Client: Which surface of the target does the binder cover?

Consultant: A patch of a Methanotrichaceae thioredoxin made largely of loops, with exposed phenylalanines and backbone available for hydrogen bonding. The structures and outcomes I describe are all computed, with no experimental check.

Client: The target sequence is: MRSQDERAAFPEVVLTEFYTEACGFCREEAMILEELAEVFARKVEFRRIDAQVEGRLAEEQVVFNVPTLILERDGELVERFNGFVAGERLERAIRDALR

The starting nanobody, numbered sequentially rather than by an antibody scheme, is: QVQLVESGGGLVQPGGSLRLSCVDSRSISSLFAMNWYRQAPGKERELVAALAFNGRTKYADSVKGRFTISRDNAKNTVYLQMRDLKPEDTAVYYCNLPLFGGDDLDPWGQGTQVTVSS

Co-folded model of the target and the binder:
């Protein structure tokens, strides 16, 4: 038998960007995510999903336009960004999610 | 930097047609989504039609079968074709594209007036 306290060590924080190859703001966002990936290294999983290749997944997440970013903690939605988001805003959201 | 401009409104008789246009004057993205909203006097703004980046559309029940949203990528323009217009369609029509996330929101356009009266 395992207690809940033995499993509560590190929150699983995941940031997912839906993008397309033709999207100029998505390329700007990708550069920001690369910088944040260095800052948050093993603390945050960064995912990038091509919304044209993964059309079903984009539809399931109700992606309206790109870029769309979805921040989750332990599988639960923390914040959704419908459009390009500046690095300072995104870093702040990630730090809040890690607390 | 994105600026949306609506046009094509006017006065029309019941049963008539109008085509509204919405232009992204800066042409910043090759993918183009758009919402059309309307607001009648004394009422809240309501969603009329939506076109997602992948071409999916959604319509308010009150306009289904009469309104069609479409896109012309060469002109960077989204259209709302309105047919069989009714007095209840009288409103200011706005386009909106949520292009920037975070705390800042894109401004709405100025709107275009549609008036349906006999």
């Amino acid at each position: 038998m395992r207690s809940q306290d033995e499993r509560a060590a590190f929150p699983e924080v995941v940031l997912t960007e839906f993008y397309t190859e033709a999207c100029g703001f998505c390329r700007e966002e990708a550069m920001i995510l690369e910088e944040l990936a260095e800052v948050f290294a093993r603390k945050v999983e960064f995912r990038r999903i091509d919304a044209q290749v993964e059309g079903r997944l984009a539809e399931e997440q109700v992606v309206f336009n790109v870029p769309t970013l979805i921040l989750e903690r332990d599988g639960e939605l923390v914040e959704r960004f419908n459009g390009f988001v500046a690095g300072e805003r995104l870093e702040r959201a990630i730090r809040d999610a890690l607390r | 930097q994105v600026q949306l401009v609506e046009s094509g409104g006017g006065l029309v008789q019941p049963g008539g047609s109008l085509r509204l246009s919405c232009v992204d004057s800066r042409s910043i993205s090759s993918l183009f989504a758009m919402n059309w909203y309307r607001q009648a006097p004394g009422k809240e703004r309501e969603l009329v039609a939506a076109l997602a980046f992948n071409g999916r559309t959604k319509y308010a029940d009150s306009v289904k079968g009469r309104f069609t949203i479409s896109r012309d990528n060469a002109k960077n323009t989204v259209y709302l074709q309105m047919r069989d217009l009714k007095p209840e369609d009288t409103a200011v029509y706005y386009c909106n594209l949520p292009l920037f996330g975070g705390d800042d929101l894109d401004p709405w356009g100025q709107g275009t007036q549609v008036t349906v009266s006999s």

The opening round is A50G/L51V/F53P, in CDR2. Where does it stand against the starting design?

Consultant: Binder Ala50 and Leu51 only graze target Phe64. Binder Phe53 rests against target Thr20, Ala51, Val63, Phe64 and Asn65, sharing a backbone hydrogen bond with Phe64. The variant is predicted far behind, with no reliable pose. Proline lacks both the aromatic ring and a backbone NH, making it the likeliest cause, though nothing isolates it.

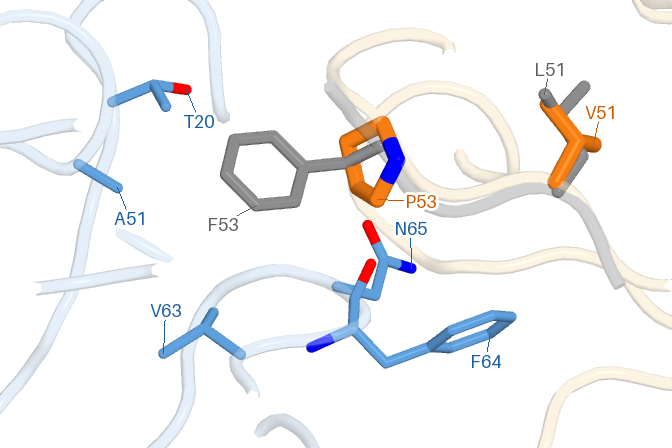
F53P and L51V overlaid on the starting pose near target Thr20, Phe64 and Asn65, with old side chains gray, new ones orange and target residues blue. Throughout, dashed lines are the polar contacts of just the one model drawn; only those that persist from model to model count as bonds in the text.

Client: Which way does P98G shift affinity?

Consultant: Binder Pro98, in CDR3, lies against target Phe64. Predicted affinity drops steeply, and the docking becomes uncertain. Glycine may loosen a loop that proline holds in shape.

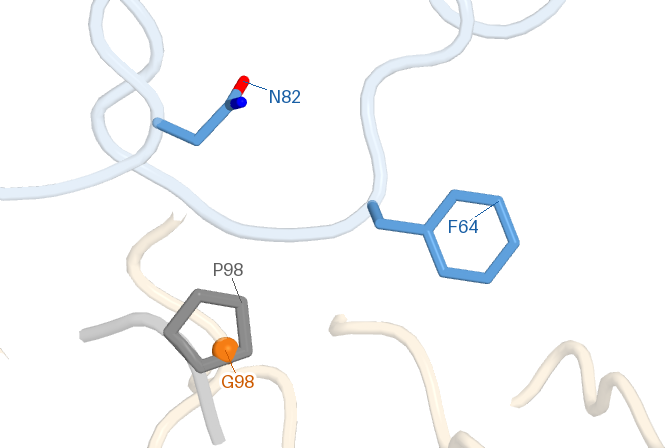
P98G beside target Phe64 and Asn82.

Client: Does A33Y reduce the binder's hold?

Consultant: Binder Ala33, in CDR1, sits against target Phe64 and Asn65. The modelled hold is greatly reduced, and no convincing complex forms. A tyrosine ring probably cannot fit where a methyl group does.

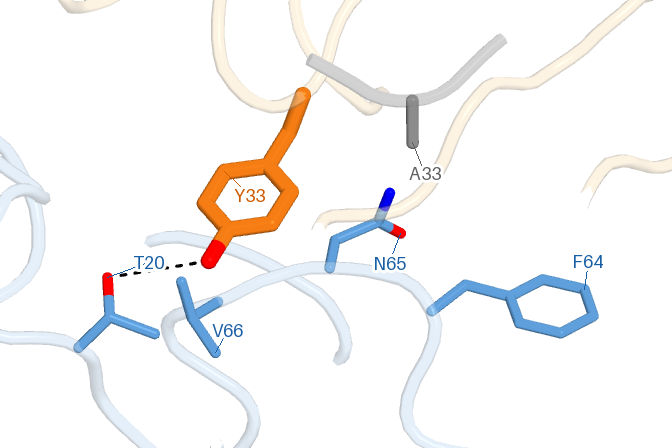
A33Y near target Phe64, Asn65 and Val66.

Client: How does affinity change with F100P?

Consultant: Binder Phe100, in CDR3, contacts target Phe25 and Phe84. Predicted affinity falls, and the pose is unresolved. Proline presumably cannot replace the packing among these aromatic rings.

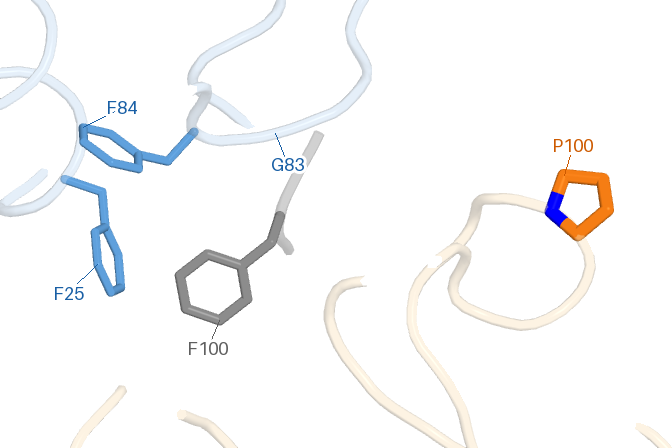
F100P overlaid on the starting pose, with target Phe25 and Phe84.

Client: Should S30F/L51F/F53M be avoided?

Consultant: Binder Ser30 has no lasting contact, Leu51 brushes target Phe64, and Phe53 fills its broad site around target Val63 to Asn65. Yes, predicted binding drops sharply, leaving no dependable pose. Flexible methionine may replace the flat ring poorly, but either new phenylalanine could also contribute.

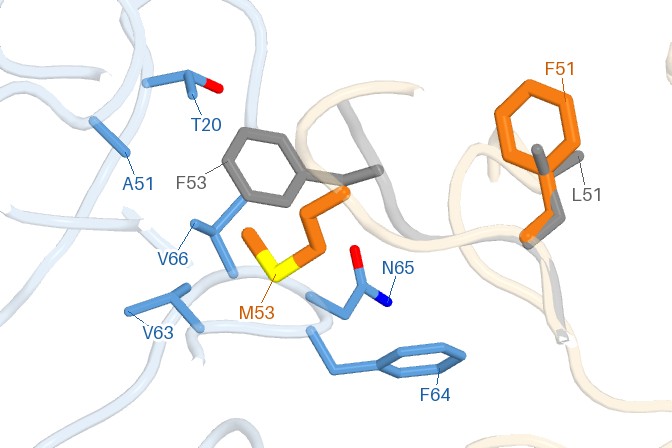
F53M and L51F overlaid on the starting pose, near target Val63, Phe64 and Asn65.

Client: Does the F100Y variant bind better or worse than the starting design?

Consultant: This is again the binder ring touching target Phe25 and Phe84. Binding is predicted to be worse, with no settled placement. Tyrosine adds only a hydroxyl, so the site may lack room or a polar partner for it.

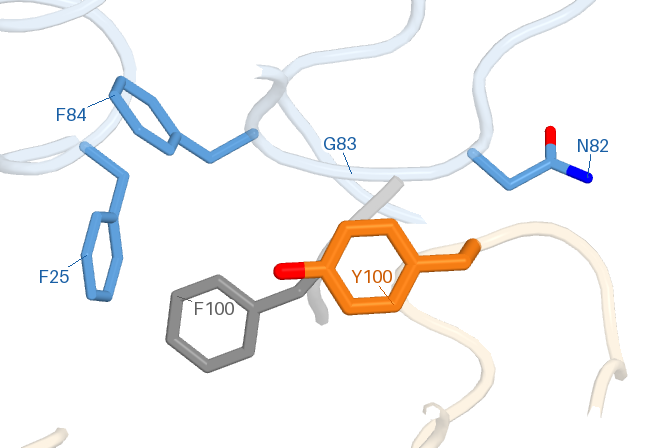
F100Y overlaid on the starting pose, beside target Phe25 and Phe84.

Client: Where does S30Y/F32Y/G101P stand?

Consultant: Binder Ser30 and Phe32 make no persistent contact, while Gly101 shares a backbone hydrogen bond with target Phe84. The variant is predicted ahead and becomes the current lead.

Binder Tyr32 now lies against target Cys23, Phe25 and Val66 and hydrogen-bonds to the backbone of Gly24 and Phe25. Binder Pro101 trades the glycine's bond for packing against target Phe81, Gly83 and Val85, while Tyr30 stays uninvolved. Elsewhere, binder Ala33 gains a backbone hydrogen bond to target Asn65, and binder Lys58 meets target Phe64 as binder Asn35 and Pro98 leave it. Tyrosine's hydroxyl and proline's rigid ring could both help, but their effects cannot be separated.

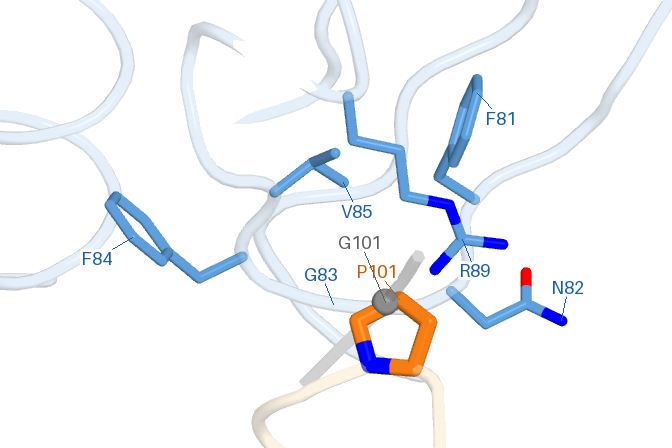
G101P with target Phe81, Gly83, Phe84 and Val85.

Client: In which direction does L31S move affinity?

Consultant: Binder Leu31, in CDR1, leans on target Ala22. Expected affinity goes far down, and the model cannot place the binder reliably. Serine is probably too short and polar to preserve that hydrophobic contact.

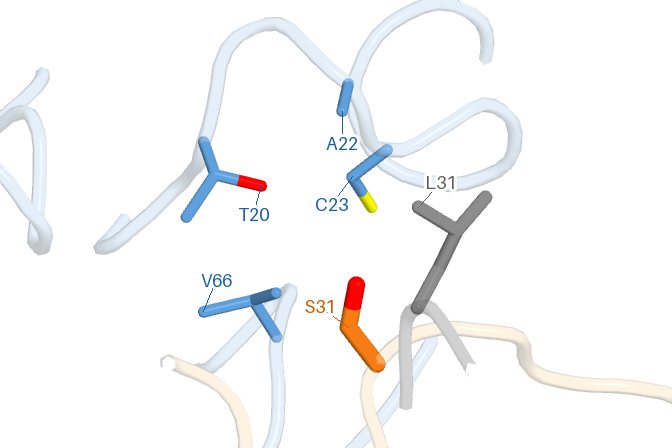
L31S near target Ala22 and Cys23.

Client: Does L51I weaken the hold?

Consultant: Binder Leu51 only skims target Phe64. The predicted hold becomes firmer, so this is now the current lead. Ile51 makes equally little contact, but binder Pro101 gains a backbone hydrogen bond to target Arg89. The benefit may be indirect, through the nanobody's internal packing.

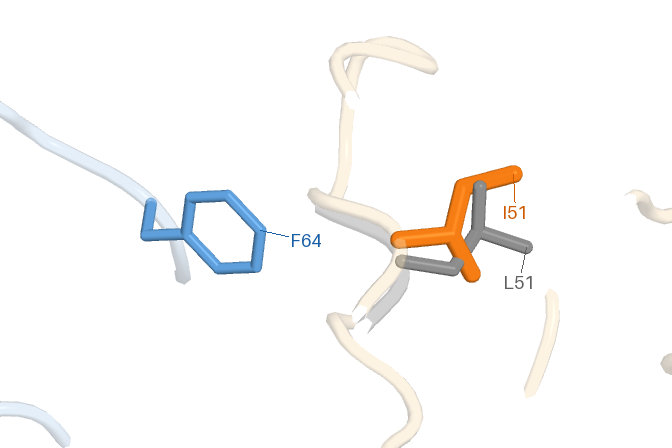
L51I beside target Phe64.

Client: What does D103E do to affinity?

Consultant: Binder Asp103, in CDR3, has no regular partner on the target. Predicted affinity falls a long way. Glu103 has no partner either, so the contacts do not explain the loss.

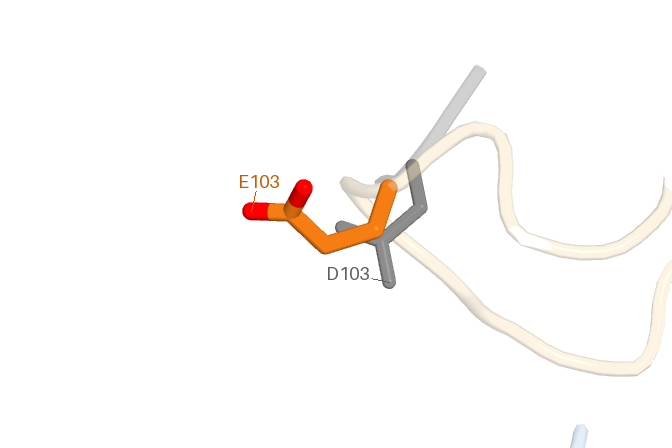
D103E, with no target residue near enough to draw.

Client: Is I28T/I51L/A52S one to avoid?

Consultant: Binder Ile28 makes no consistent contact, Ile51 grazes target Phe64, and Ala52 presses against that ring. Yes, modelled binding drops heavily, without a trustworthy pose. Reverting to Leu51 undoes a gain and serine may crowd the ring, but no single substitution can be blamed.

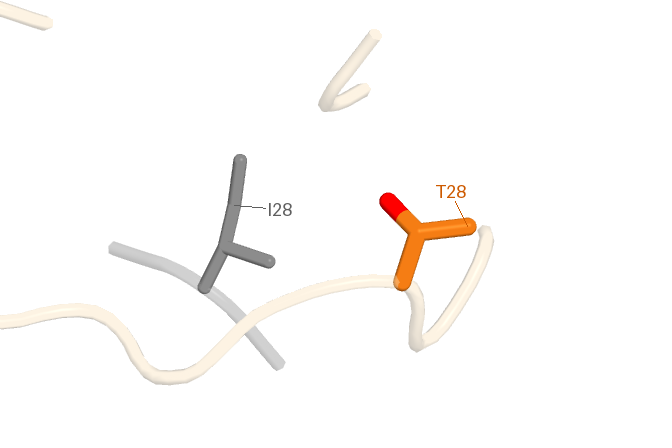
I28T overlaid on the current lead's pose, with no target residue within drawing range.

Client: Is binding better or worse with A52G?

Consultant: Binder Ala52 puts its methyl group against target Phe64. Binding is predicted to be better, and this becomes the current lead. Gly52 hardly meets the ring. Removing the methyl may relieve crowding or let CDR2 bend more comfortably.

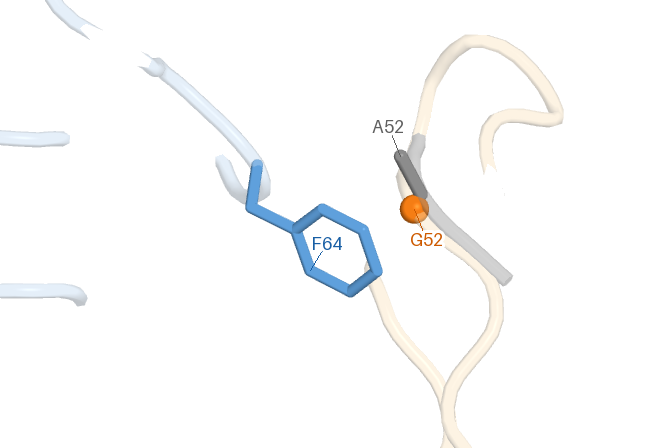
A52G next to target Phe64.

Client: Where does A33S stand against the current lead?

Consultant: Binder Ala33 touches target Phe64 and Asn65, with a backbone hydrogen bond to the latter. The variant is predicted far behind, although Ser33 keeps all this and adds another hydrogen bond to Asn65. The contacts alone do not account for that. Perhaps burying a hydroxyl in a tight space costs more than the bond returns.

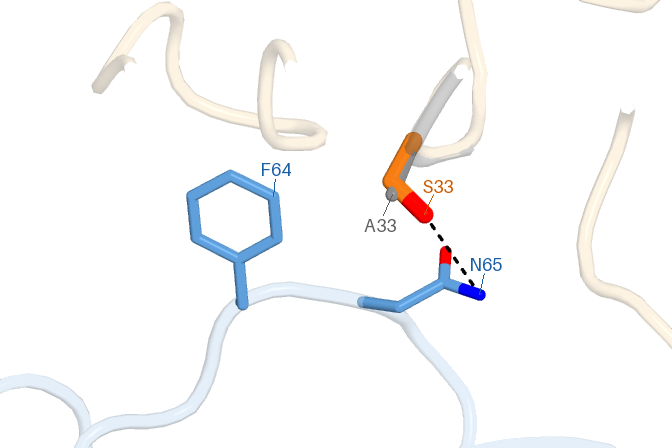
A33S with target Phe64 and Asn65.

Client: Which way does F100I take affinity?

Consultant: Binder Phe100 still meets target Phe25 and Phe84. Computed affinity goes sharply downward, and the pose is in doubt. Isoleucine is hydrophobic, but its branched shape probably cannot mimic a flat ring.

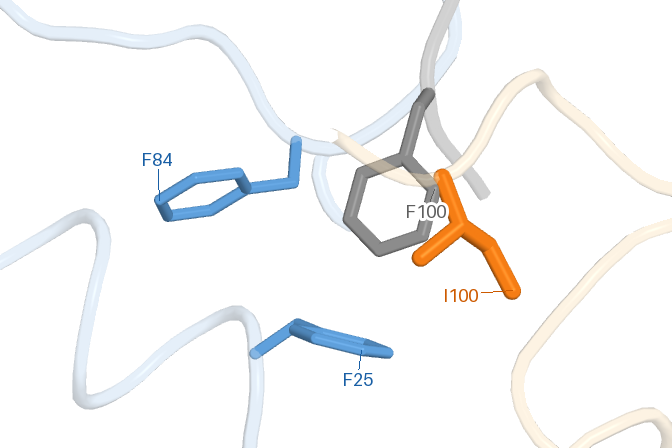
F100I near target Phe25 and Phe84.

Client: Does L31M loosen the hold?

Consultant: Binder Leu31 contacts target Ala22. The predicted hold is about the same, so the current lead keeps leucine. Met31 reaches both Ala22 and Cys23 of the target. Given the serine result, a sizeable nonpolar side chain seems to matter more than its exact shape.

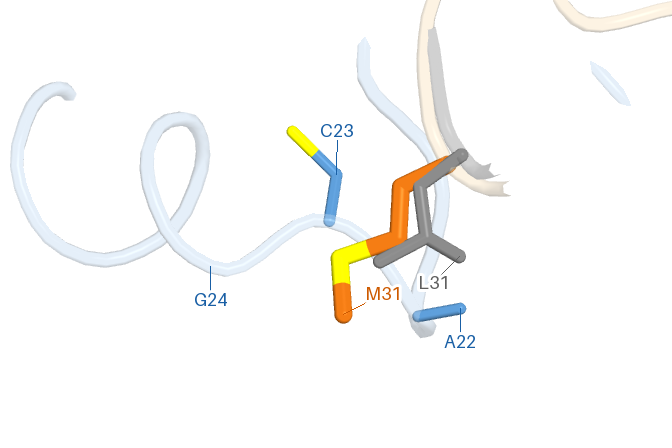
L31M beside target Ala22, Cys23 and Gly24.

Client: How does affinity respond to F100L?

Consultant: The binder's phenylalanine here lies against target Phe25 and Phe84. Predicted affinity falls greatly, with no clear docking. Together with proline, tyrosine and isoleucine, this suggests a site that wants an aromatic ring without a polar tip.

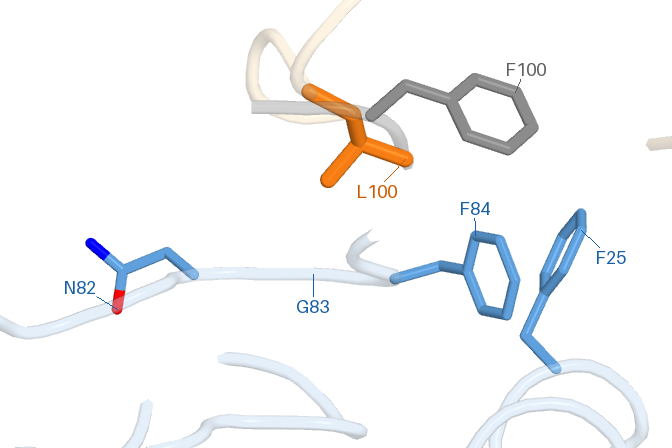
F100L with target Phe25, Gly83 and Phe84.

Client: Should L99R be avoided?

Consultant: Binder Leu99, in CDR3, rests on target Phe25 and shares a backbone hydrogen bond with target Phe84. Yes, predicted binding drops steeply, and no credible pose emerges. Arginine likely pushes a long, charged side chain into a nonpolar contact.

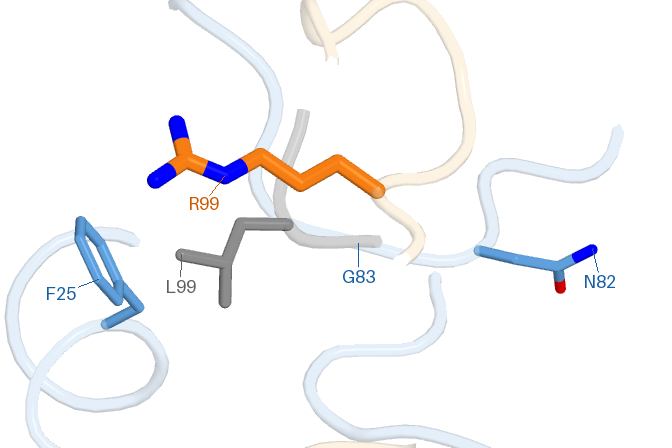
L99R overlaid on the current lead's pose, near target Phe25, Asn82 and Gly83.

Client: How well does the K58P variant bind compared with the current lead?

Consultant: Binder Lys58, at the end of CDR2, lies along target Phe64. Predicted binding is worse, though Pro58 still touches the ring. Proline may distort the binder's strand, or cover the ring less well than lysine's long hydrocarbon stem.

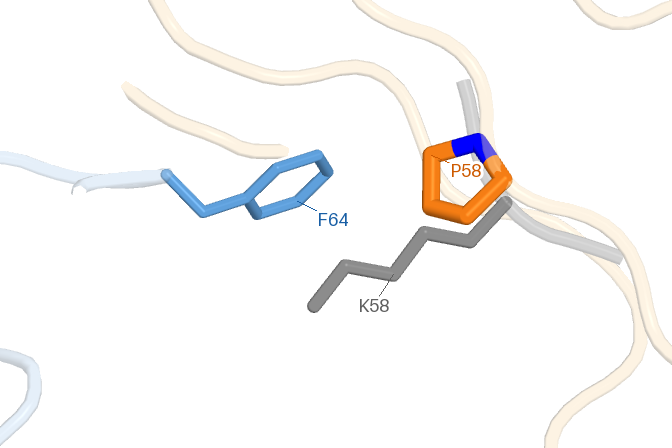
K58P beside target Phe64.

Client: Where does L31G/I51F/G52N stand?

Consultant: Binder Leu31 touches target Ala22, while Ile51 and Gly52 just brush target Phe64. The variant is predicted far behind the current lead, with no reliable complex. Losing leucine's packing and adding bulk to CDR2 could each hurt, but their shares are unknown.

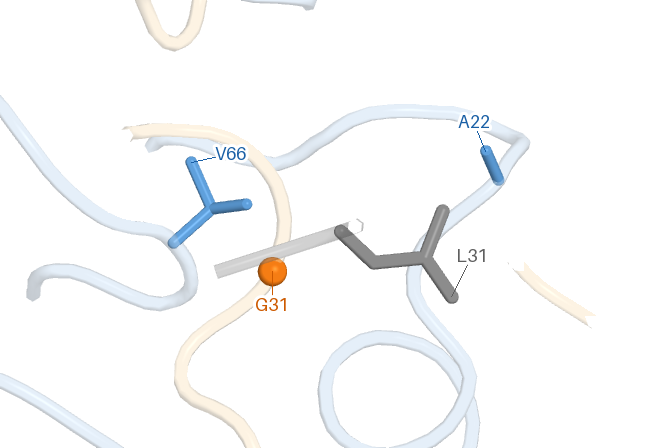
L31G near target Ala22 and Val66.

Client: Which design is best overall?

Consultant: The one carrying S30Y/F32Y/L51I/A52G/G101P. It is predicted to bind far better than the start, with a confidently modelled interface.

Its sequence is: QVQLVESGGGLVQPGGSLRLSCVDSRSISYLYAMNWYRQAPGKERELVAAIGFNGRTKYADSVKGRFTISRDNAKNTVYLQMRDLKPEDTAVYYCNLPLFPGDDLDPWGQGTQVTVSS

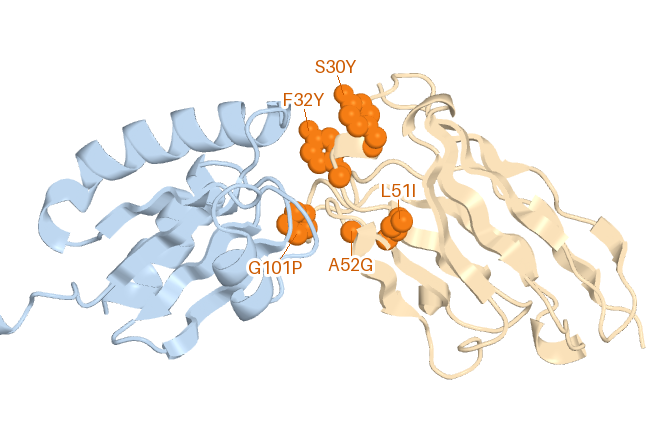
The whole final complex, with the target pale blue, the binder pale orange and side chains that differ from the start as orange spheres.

Client: So what does this target want from a binder?

Consultant: The predictions favor a close, mostly nonpolar fit secured by backbone hydrogen bonds. Around target Phe64, they favor binder Phe53 for broad packing, little Ala33, Lys58 along the ring, and Gly52 with Ile51 beside it. Binder Arg56 makes a salt bridge to target Glu59, though no round tests it.

Around target Phe25 and Phe84, they favor binder Leu99 and Phe100, with Pro98 preceding them. Binder Tyr32 and Pro101, introduced together, extend the interface to target Cys23 and Phe81 respectively. Target Ala22 suits leucine or methionine at binder position 31.

They disfavor anything larger or more polar than alanine at binder position 33, serine at 31, proline at 58, glycine at 98, arginine at 99 and every tested replacement of Phe100. They also favor keeping binder Asp103, even though it makes no steady contact with the target.